# Fitting a minibinder to a greasy patch on a Vibrio hydrolase

A surface rich in aromatic and aliphatic side chains poses an awkward chemical problem. There is plenty of carbon to bury, but there are few polar groups to hold a partner in one orientation. Such was the site on this target, a haloacid dehalogenase-like hydrolase from Vibrio, possibly one domain of the full protein. The binder was a 75-residue helical miniprotein.

Target sequence: MNKYKKIAVFDICDTLYKCNTTYKYIEFITERRVFFPQDYMICKLFNKVFNIVFSIDIIRYYNIKRLKGYKEKMLKDKAKEFVSKIDRNESIFELLNKFKRNGFEVILLSATVDPVAESIGECVGAKRVYSSELNFSSKNICDGTIGRDLLGNKKDTMYELSLVSNELVFVTDNKSDSSCIELCDEFIAVVPSGRKKNYEFWKDKGIRRIICL

Starting binder: MTLDDLVEALVNLKKYGKTIEGAIEYLEGVLERAKNSDDGTPPEMKRKIILFLTILIKELKKELKKERDAAAKSN

Backbone model:
């Protein structure tokens, strides 16, 4: 076991990049807006009950299905183009590069779909990328489903990383990732400009390092 | 009946369920089809689909009652 391994884990959406990368990627691929019925109470209730019964976000499920029929090569090539065009949080990129200079192995851990997450991993020189994985047929055509989905499910991966490292850092904006605080030697909370209420949430959790964007 | 059929129901609610009453009527039709379906869906999944629709319709009926009670108070 390598007890000298230092690991810095980064989320992607609203942490490294200024958007929901999965939904913006779907819009980029399909050239149409994602379906998001945020203003329709009946659809919100539908989604809430659906999540309770099936443990699935039906809006996410629907929008990912719109990738059905696209070839894997095209999705990967378009992911590289997409990533080159979306806005970065430069202060978080600077933080990532500082960890790299200080001998940390950088790992991405995100519910972002794998063509996008892997392209970002190449851009930042990540050692590993843990992402939500699109399914492909034997002919390499996306079937519009996700195999392993990391949405709300990062704790097991963080636990595994804690066992192989002597210093573990997690950088994320997502309140659901607060379940990982006890696994980390340092937990760095990111507050995107559109979610300033999250500052108080992290402060109440006792987080010492909060980065407001 | 499958999860894909429930996704279609969600999409159709934007078109056909513009009122709480219309949404309940539409979903009661979906529930009846789910109960009568013989498409090879595993029994556990069929039961979950029926449960989901039953709960959703019940919650919508609660919301309809709230809406009617609020309207009665404003008169």
């Amino acid at each position: 076991m390598n007890k000298y391994k230092k690991i810095a884990v980064f989320d992607i959406c609203d942490t490294l990049y200024k958007c929901n990368t999965t939904y913006k990627y779907i819009e980029f691929i399909t050239e149409r807006r994602v379906f998001f019925p945020q203003d329709y109470m009946i659809c919100k209730l539908f989604n809430k009950v659906f999540n309770i019964v099936f443990s699935i976000d039906i809006i996410r499920y629907y929008n990912i299905k719109r990738l059905k029929g696209y070839k894997e090569k095209m999705l990967k090539d378009k992911a590289k183009e997409f990533v080159s065009k979306i806005d970065r949080n430069e202060s978080i990129f600077e933080l990532l590069n500082k960890f790299k200079r200080n001998g940390f192995e950088v790992i991405l851990l995100s519910a972002t779909v794998d063509p996008v997450a892997e392209s970002i991993g190449e851009c930042v020189g990540a050692k590993r990328v843990y992402s939500s994985e699109l399914n492909f047929s034997s002919k390499n055509i996306c079937d519009g489903t996700i195999g392993r989905d990391l949405l709300g499910n990062k704790k097991d991966t963080m636990y595994e990383l804690s066992l192989v490292s002597n210093e573990l850092v997690f950088v994320t904006d997502n309140k659901s990732d607060s379940s990982c605080i006890e696994l980390c030697d340092e937990f760095i909370a990111v507050v995107p400009s559109g979610r300033k209420k999250n500052y108080e949430f992290w402060k109440d959790k006792g987080i010492r390092r909060i980065i407001c964007l | 009946m499958t999860l894909d059929d429930l996704v279609e129901a969600l999409v159709n609610l934007k078109k056909y369920g513009k009122t709480i009453e219309g949404a309940i009527e539409y979903l009661e039709g979906v529930l009846e089809r789910a109960k009568n379906s013989d498409d090879g869906t595993p029994p556990e999944m069929k039961r979950k689909i029926i449960l989901f629709l039953t709960i959703l319709i019940k919650e919508l009926k609660k919301e309809l009652k709230k809406e009617r009670d609020a309207a009665a108070k404003s008169n």

All structures and outcomes here were computed, and none was tested by experiment. Each design made two substitutions in the parent sequence, the best binder up to that point, and was compared with it.

## Design 1: lysine 48 to methionine, isoleucine 49 to tryptophan

Lys48 and Ile49, in the binder's third helix, both rested against target Phe54. With these substitutions applied, predicted binding went down, and the parent stayed.

Both new residues kept that contact, and tryptophan also reached target Phe50. However, binder Leu3 and Leu6 lost Phe54, suggesting that the bulky indole crowded its neighbors.

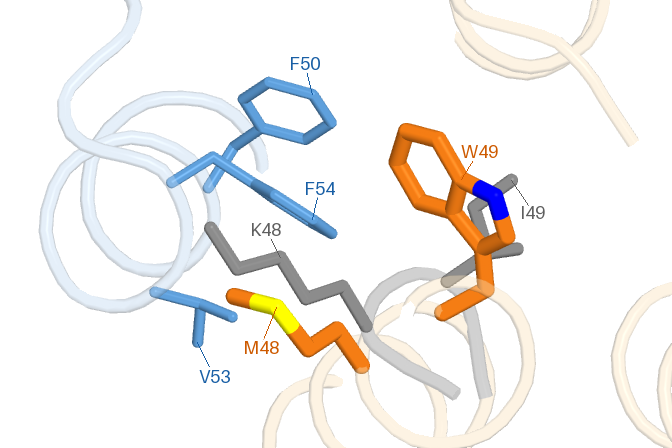
Lysine 48 to methionine and isoleucine 49 to tryptophan near target Phe50, Val53 and Phe54, with old side chains gray, new ones orange and target residues blue. In every panel, a dashed line is a polar contact in that particular model; the text counts only contacts that most of the models share.

## Design 2: isoleucine 49 to leucine, glutamate 63 to aspartate

Binder Ile49 touched target Phe54, while Glu63, farther along the third helix, had no lasting partner. The modelled interface was plausibly as stable as before, and neither substitution was kept.

Leucine, an isomer of isoleucine, preserved the Phe54 contact, and aspartate only grazed target Leu45. The chemistry had hardly changed.

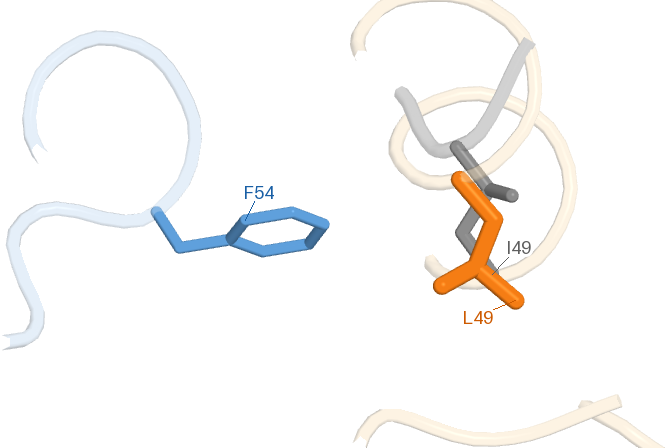
Isoleucine 49 to leucine beside target Phe54.

## Design 3: leucine 3 to methionine, alanine 23 to serine

Leu3, in the binder's first helix, lay against target Phe50 and Phe54; Ala23, in the second, met target Ile42. This variant was predicted to perform on par with the parent, which was retained.

Flexible methionine extended to target Ile56 and Tyr61 as well, and serine still met Ile42, although binder Leu13 lost it. Reaching more residues brought no evident benefit.

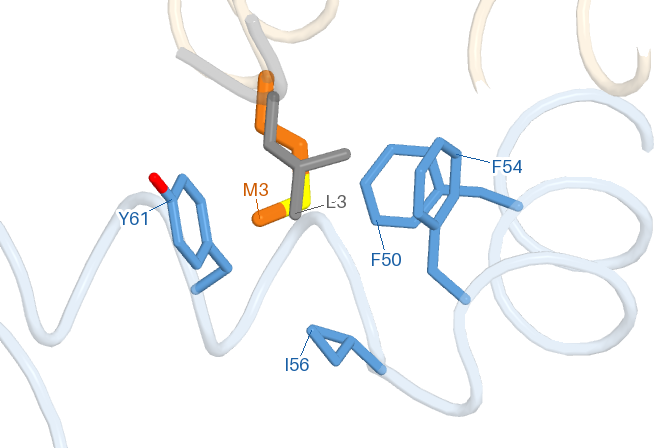
Leucine 3 to methionine among target Phe50, Phe54, Ile56 and Tyr61.

## Design 4: leucine 3 to asparagine, glutamate 63 to leucine

These substitutions replaced binder Leu3, a partner of target Phe50 and Phe54, and the unengaged Glu63. The bottom line was no change in predicted binding, and so no change of parent.

Asparagine traded both phenylalanines for target Tyr61, while Leu63 merely brushed target Leu45. Position 3 apparently could do without a hydrophobic side chain, at least in this pairing.

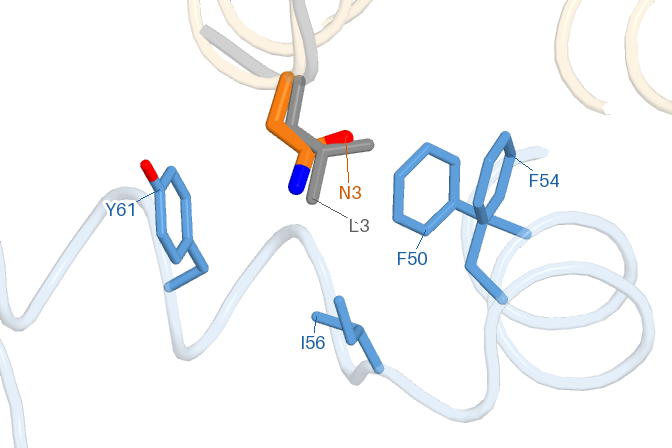
Leucine 3 to asparagine near target Phe50, Phe54 and Tyr61.

## Design 5: lysine 14 to glutamine, phenylalanine 52 to leucine

Binder Lys14, in the first helix, skimmed target Tyr40. Phe52, in the third, nestled among target Phe46, Val49, Phe50, Val53 and Phe54. The substitutions weakened predicted binding and were dropped.

Glutamine settled against target Phe35 and Tyr40, but Leu52 no longer reached Phe46. That gap may have mattered in this parent, though either substitution could have been responsible.

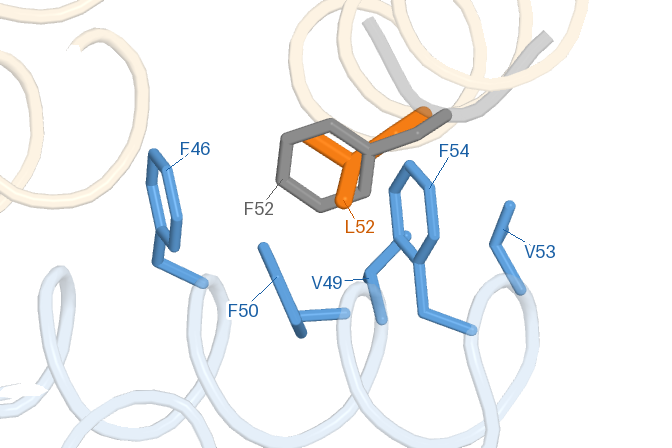
Phenylalanine 52 to leucine among target Phe46, Val49, Phe50, Val53 and Phe54.

## Design 6: alanine 9 to phenylalanine, valine 11 to glutamate

In the binder's first helix, Ala9 touched target Phe46 and Val11 made no consistent contact. When both were replaced, computed binding fell, so the parent stood.

Phe9 still met only Phe46, and glutamate found no partner. Binder Leu3 shifted from target Phe50 and Phe54 to Ile58 and Lys65, and binder Asp4 lost its hydrogen bond to target Tyr61. The larger ring may have nudged the helix out of place.

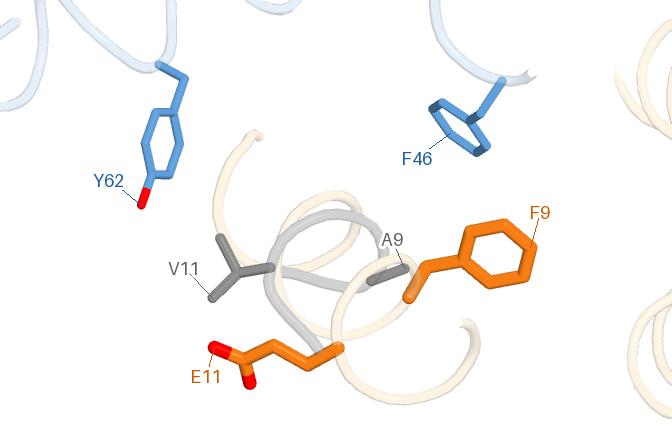
Alanine 9 to phenylalanine and valine 11 to glutamate, with target Phe46 and Tyr62.

## Design 7: leucine 3 to aspartate, aspartate 4 to asparagine

Binder Leu3 leaned on target Phe50 and Phe54, while Asp4 made a hydrogen bond to target Tyr61 and a salt bridge to Lys65. The predicted interface was plausibly less stable, and the design was set aside.

Asp3 had no regular contact, and Asn4 kept only a hydrogen bond to Lys65. Since neutral asparagine had been tolerated at position 3, the likely costs were a charge beside the aromatic rings, the lost salt bridge, or both.

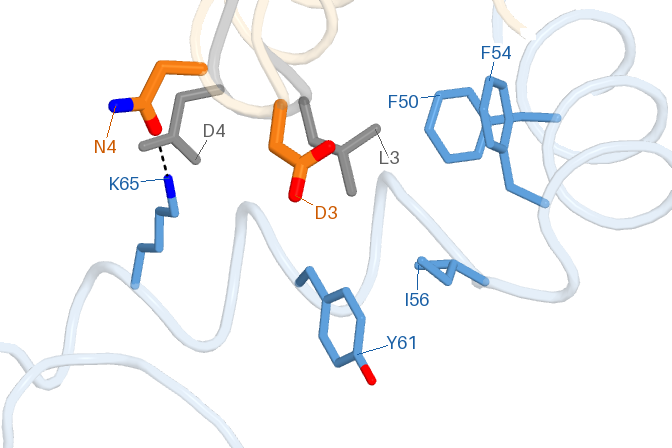
Leucine 3 to aspartate and aspartate 4 to asparagine near target Phe50, Phe54, Tyr61 and Lys65.

## Design 8: leucine 10 to tyrosine, glycine 17 to valine

Leu10, midway along the binder's first helix, sat among target Phe35, Cys43, Phe46 and Ile58. Gly17, in the following loop, lightly touched target Ile42. The variant outperformed the parent in the prediction and became the new parent sequence.

Tyrosine kept leucine's partners and added target Pro37 and Ile59. Val17 made a backbone hydrogen bond to target Tyr40, and binder Lys14 gained Pro37. The ring probably filled the pocket more fully, while valine may have steadied the loop; their contributions could not be separated.

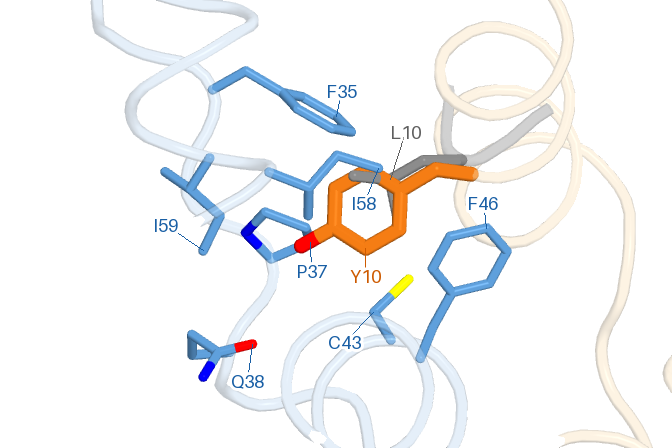
Leucine 10 to tyrosine among target Phe35, Pro37, Cys43, Phe46, Ile58 and Ile59.

## Design 9: valine 11 to isoleucine, leucine 13 to phenylalanine

In the new parent's first helix, Val11 touched target Phe35 and Tyr62, and Leu13 touched target Ile42 and Phe46. The bottom line was poorer predicted binding, and the pair was discarded.

Both larger residues kept the same partners, while binder Lys14 lost target Pro37. The contacts explained little, though the added bulk may have strained an already snug fit.

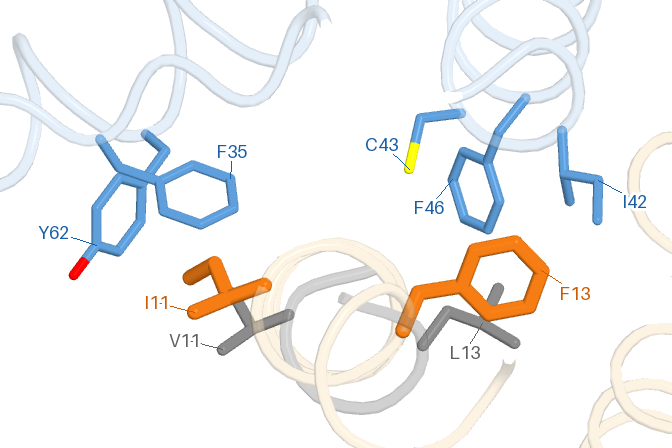
Leucine 13 to phenylalanine and valine 11 to isoleucine near target Phe35, Ile42, Phe46 and Tyr62.

## Design 10: aspartate 4 to tryptophan, leucine 6 to glutamate

Binder Asp4 bonded to target Tyr61 and Lys65, and nearby Leu6 covered target Phe50 and Phe54. These substitutions greatly weakened predicted binding and went no further.

Tryptophan lay against Lys65 but made neither polar bond. Glutamate lost Phe54 and put a carboxylate against Phe50, where shedding its water would probably be costly. Each residue seemed ill matched to its surroundings.

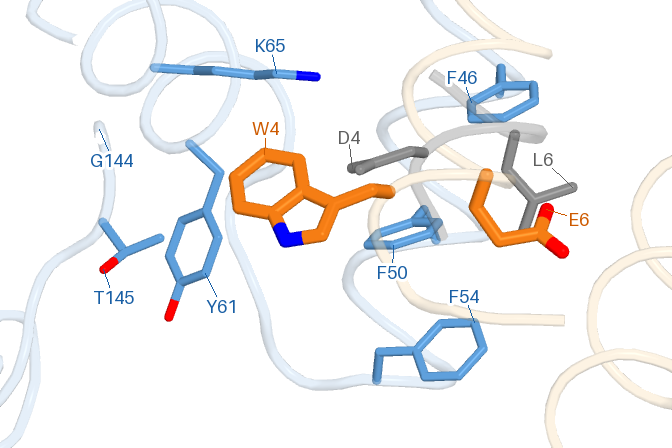
Leucine 6 to glutamate and aspartate 4 to tryptophan near target Phe50, Phe54, Tyr61 and Lys65.

## Design 11: aspartate 4 to asparagine, leucine 13 to lysine

Binder Asp4 paired with target Tyr61 and Lys65, while Leu13 rested on target Ile42 and Phe46. With these substitutions, predicted binding dropped steeply, leaving the parent in place.

Asparagine hydrogen-bonded to both partners but, being neutral, could not form the salt bridge. Lysine left Ile42 and Phe46 for target Cys43, and binder Tyr10, Val11 and Lys14 each lost some contact. A charge on this hydrophobic face plausibly compounded the loss of the ion pair.

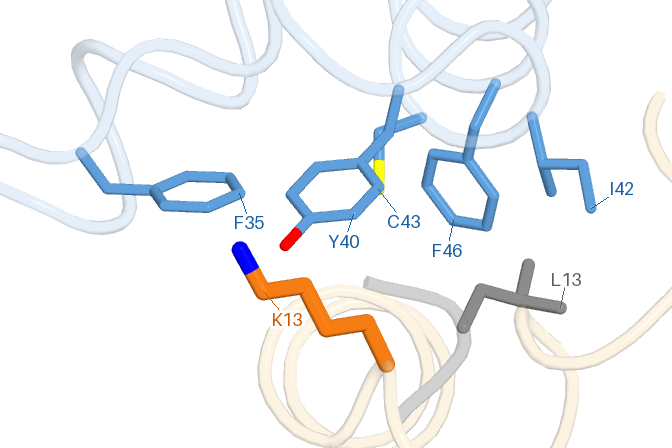
Leucine 13 to lysine near target Ile42, Cys43 and Phe46.

## Design 12: leucine 6 to methionine, lysine 48 to isoleucine

Binder Leu6 contacted target Phe50 and Phe54, and Lys48 also touched Phe54. The computed interface was plausibly no more or less stable, so the parent remained.

Ile48 held on to Phe54, while Met6 kept only Phe50. Glutamate had lost the same contact in design 10, so that loss alone was unlikely to explain the earlier decline. Unlike glutamate, methionine kept the position nonpolar.

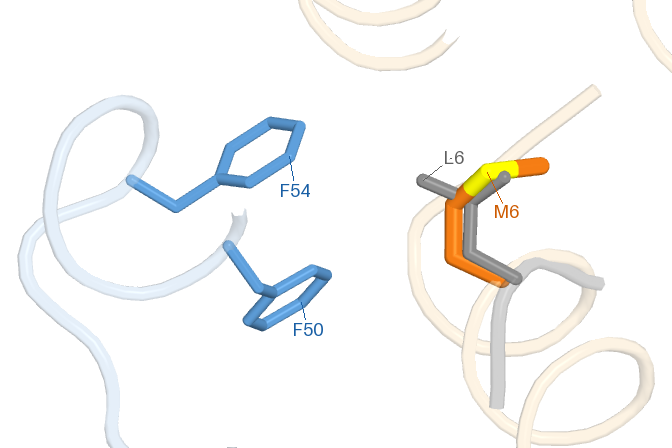
Leucine 6 to methionine beside target Phe50 and Phe54.

## Design 13: leucine 3 to isoleucine, lysine 14 to tyrosine

Binder Leu3 touched target Phe50 and Phe54. In this parent, Lys14 lay along target Phe35 and Pro37 and formed a salt bridge with Asp39. The variant was predicted to do better against the target, and both substitutions were carried forward.

Ile3 met Phe54 and target Tyr61. Tyr14 gave up the salt bridge but spread across target Phe35, Pro37, Tyr40 and Cys43. Given the earlier tolerance at position 3, this broad ring contact was the likelier source of the gain, although it was not tested alone.

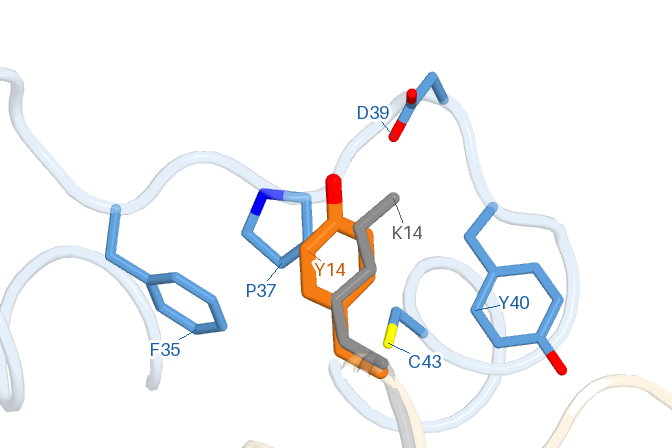
Lysine 14 to tyrosine among target Phe35, Pro37, Asp39, Tyr40 and Cys43.

## Design 14: phenylalanine 52 to valine, leucine 56 to isoleucine

In the binder's third helix, Phe52 spanned target Phe46, Val49, Phe50, Val53 and Phe54, and Leu56 met target Leu45, Phe46 and Val49. The bottom line was unaffected binding in the model, and the pair was not adopted.

Valine lost Phe46 and Phe50, and isoleucine lost Leu45. Meanwhile, binder Ile3 and Val7 picked up Phe50 and Leu6 gained Phe46, perhaps compensating. Despite design 5, a ring at position 52 did not appear essential.

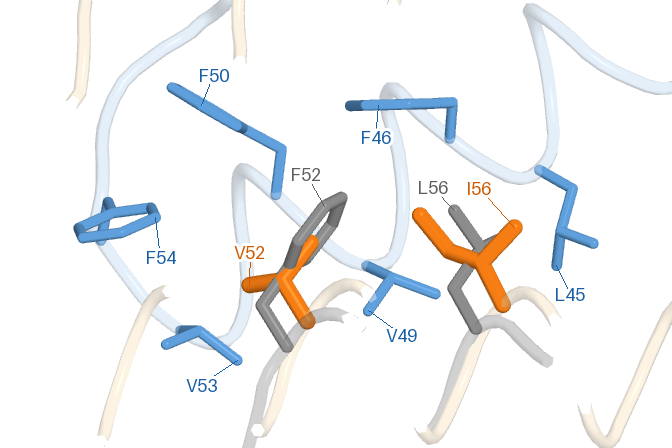
Phenylalanine 52 to valine and leucine 56 to isoleucine near target Leu45, Phe46, Val49, Phe50, Val53 and Phe54.

## Design 15: tyrosine 14 to phenylalanine, alanine 23 to valine

Binder Tyr14 covered target Phe35, Pro37, Tyr40 and Cys43, and Ala23 touched target Ile42. The substitutions reduced predicted binding and were not kept.

Without the hydroxyl, Phe14 lost Tyr40, while Val23 still met Ile42. Tyrosine's extra reach may have mattered, or branched valine may have fitted poorly where alanine and serine had been accommodated.

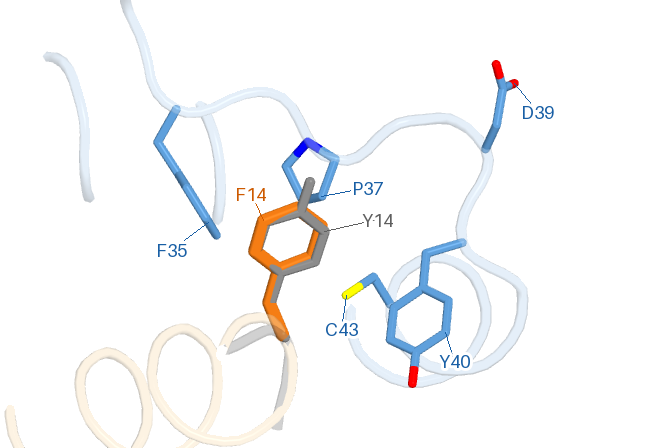
Tyrosine 14 to phenylalanine near target Phe35, Pro37, Tyr40 and Cys43.

## Design 16: lysine 18 to arginine, isoleucine 49 to leucine

Binder Lys18, in the loop after the first helix, grazed target Tyr40, and Ile49 touched target Phe54. With both replaced, predicted binding stayed flat, and the parent was retained.

Each new residue reproduced its predecessor's contact, as might be expected of such conservative substitutions.

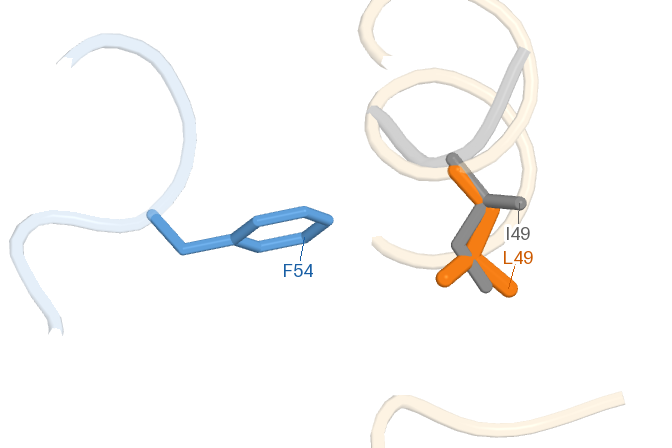
Isoleucine 49 to leucine next to target Phe54.

## What this target wants from a binder

The best sequence was design 13, which carried leucine 3 to isoleucine, leucine 10 to tyrosine, lysine 14 to tyrosine and glycine 17 to valine. It was predicted to bind far better than the starting binder, with a confidently modelled interface.

Final binder: MTIDDLVEAYVNLYKYVKTIEGAIEYLEGVLERAKNSDDGTPPEMKRKIILFLTILIKELKKELKKERDAAAKSN

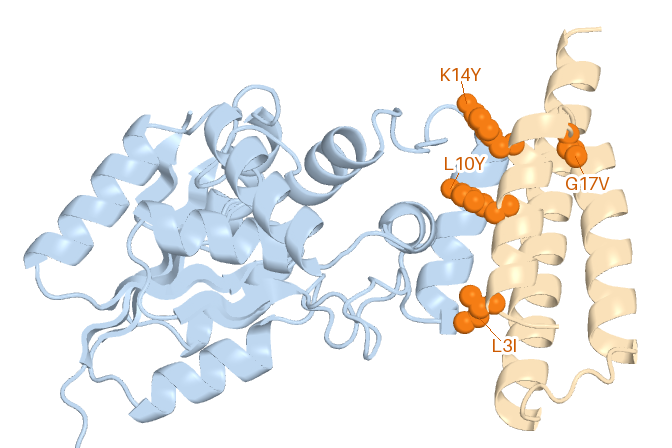
The final complex, with the target pale blue, the binder pale orange and the side chains that differ from the start shown as orange spheres.

The predictions favored tyrosines at binder positions 10 and 14, covering the target surface around Phe35, Pro37 and Cys43, alongside Val17 and its backbone hydrogen bond to target Tyr40. They also favored aspartate at binder position 4, facing target Tyr61 and Lys65. Every design that replaced it fared worse, although each carried a second substitution.

Medium-sized nonpolar side chains suited binder positions 6, 11, 13 and 49. Positions 52 and 56 supplied hydrophobic cover for the target helix around Phe46 and Val49, with some latitude in shape, while positions 3 and 63 tolerated varied residues.

The changes to avoid, judging from these paired substitutions, were charges at binder positions 3, 6 and 13 and large rings at 9, 13 and 49. On this greasy site, the predictions favored aromatic bulk only where it seemed to have room, with the salt bridge to target Lys65 left intact.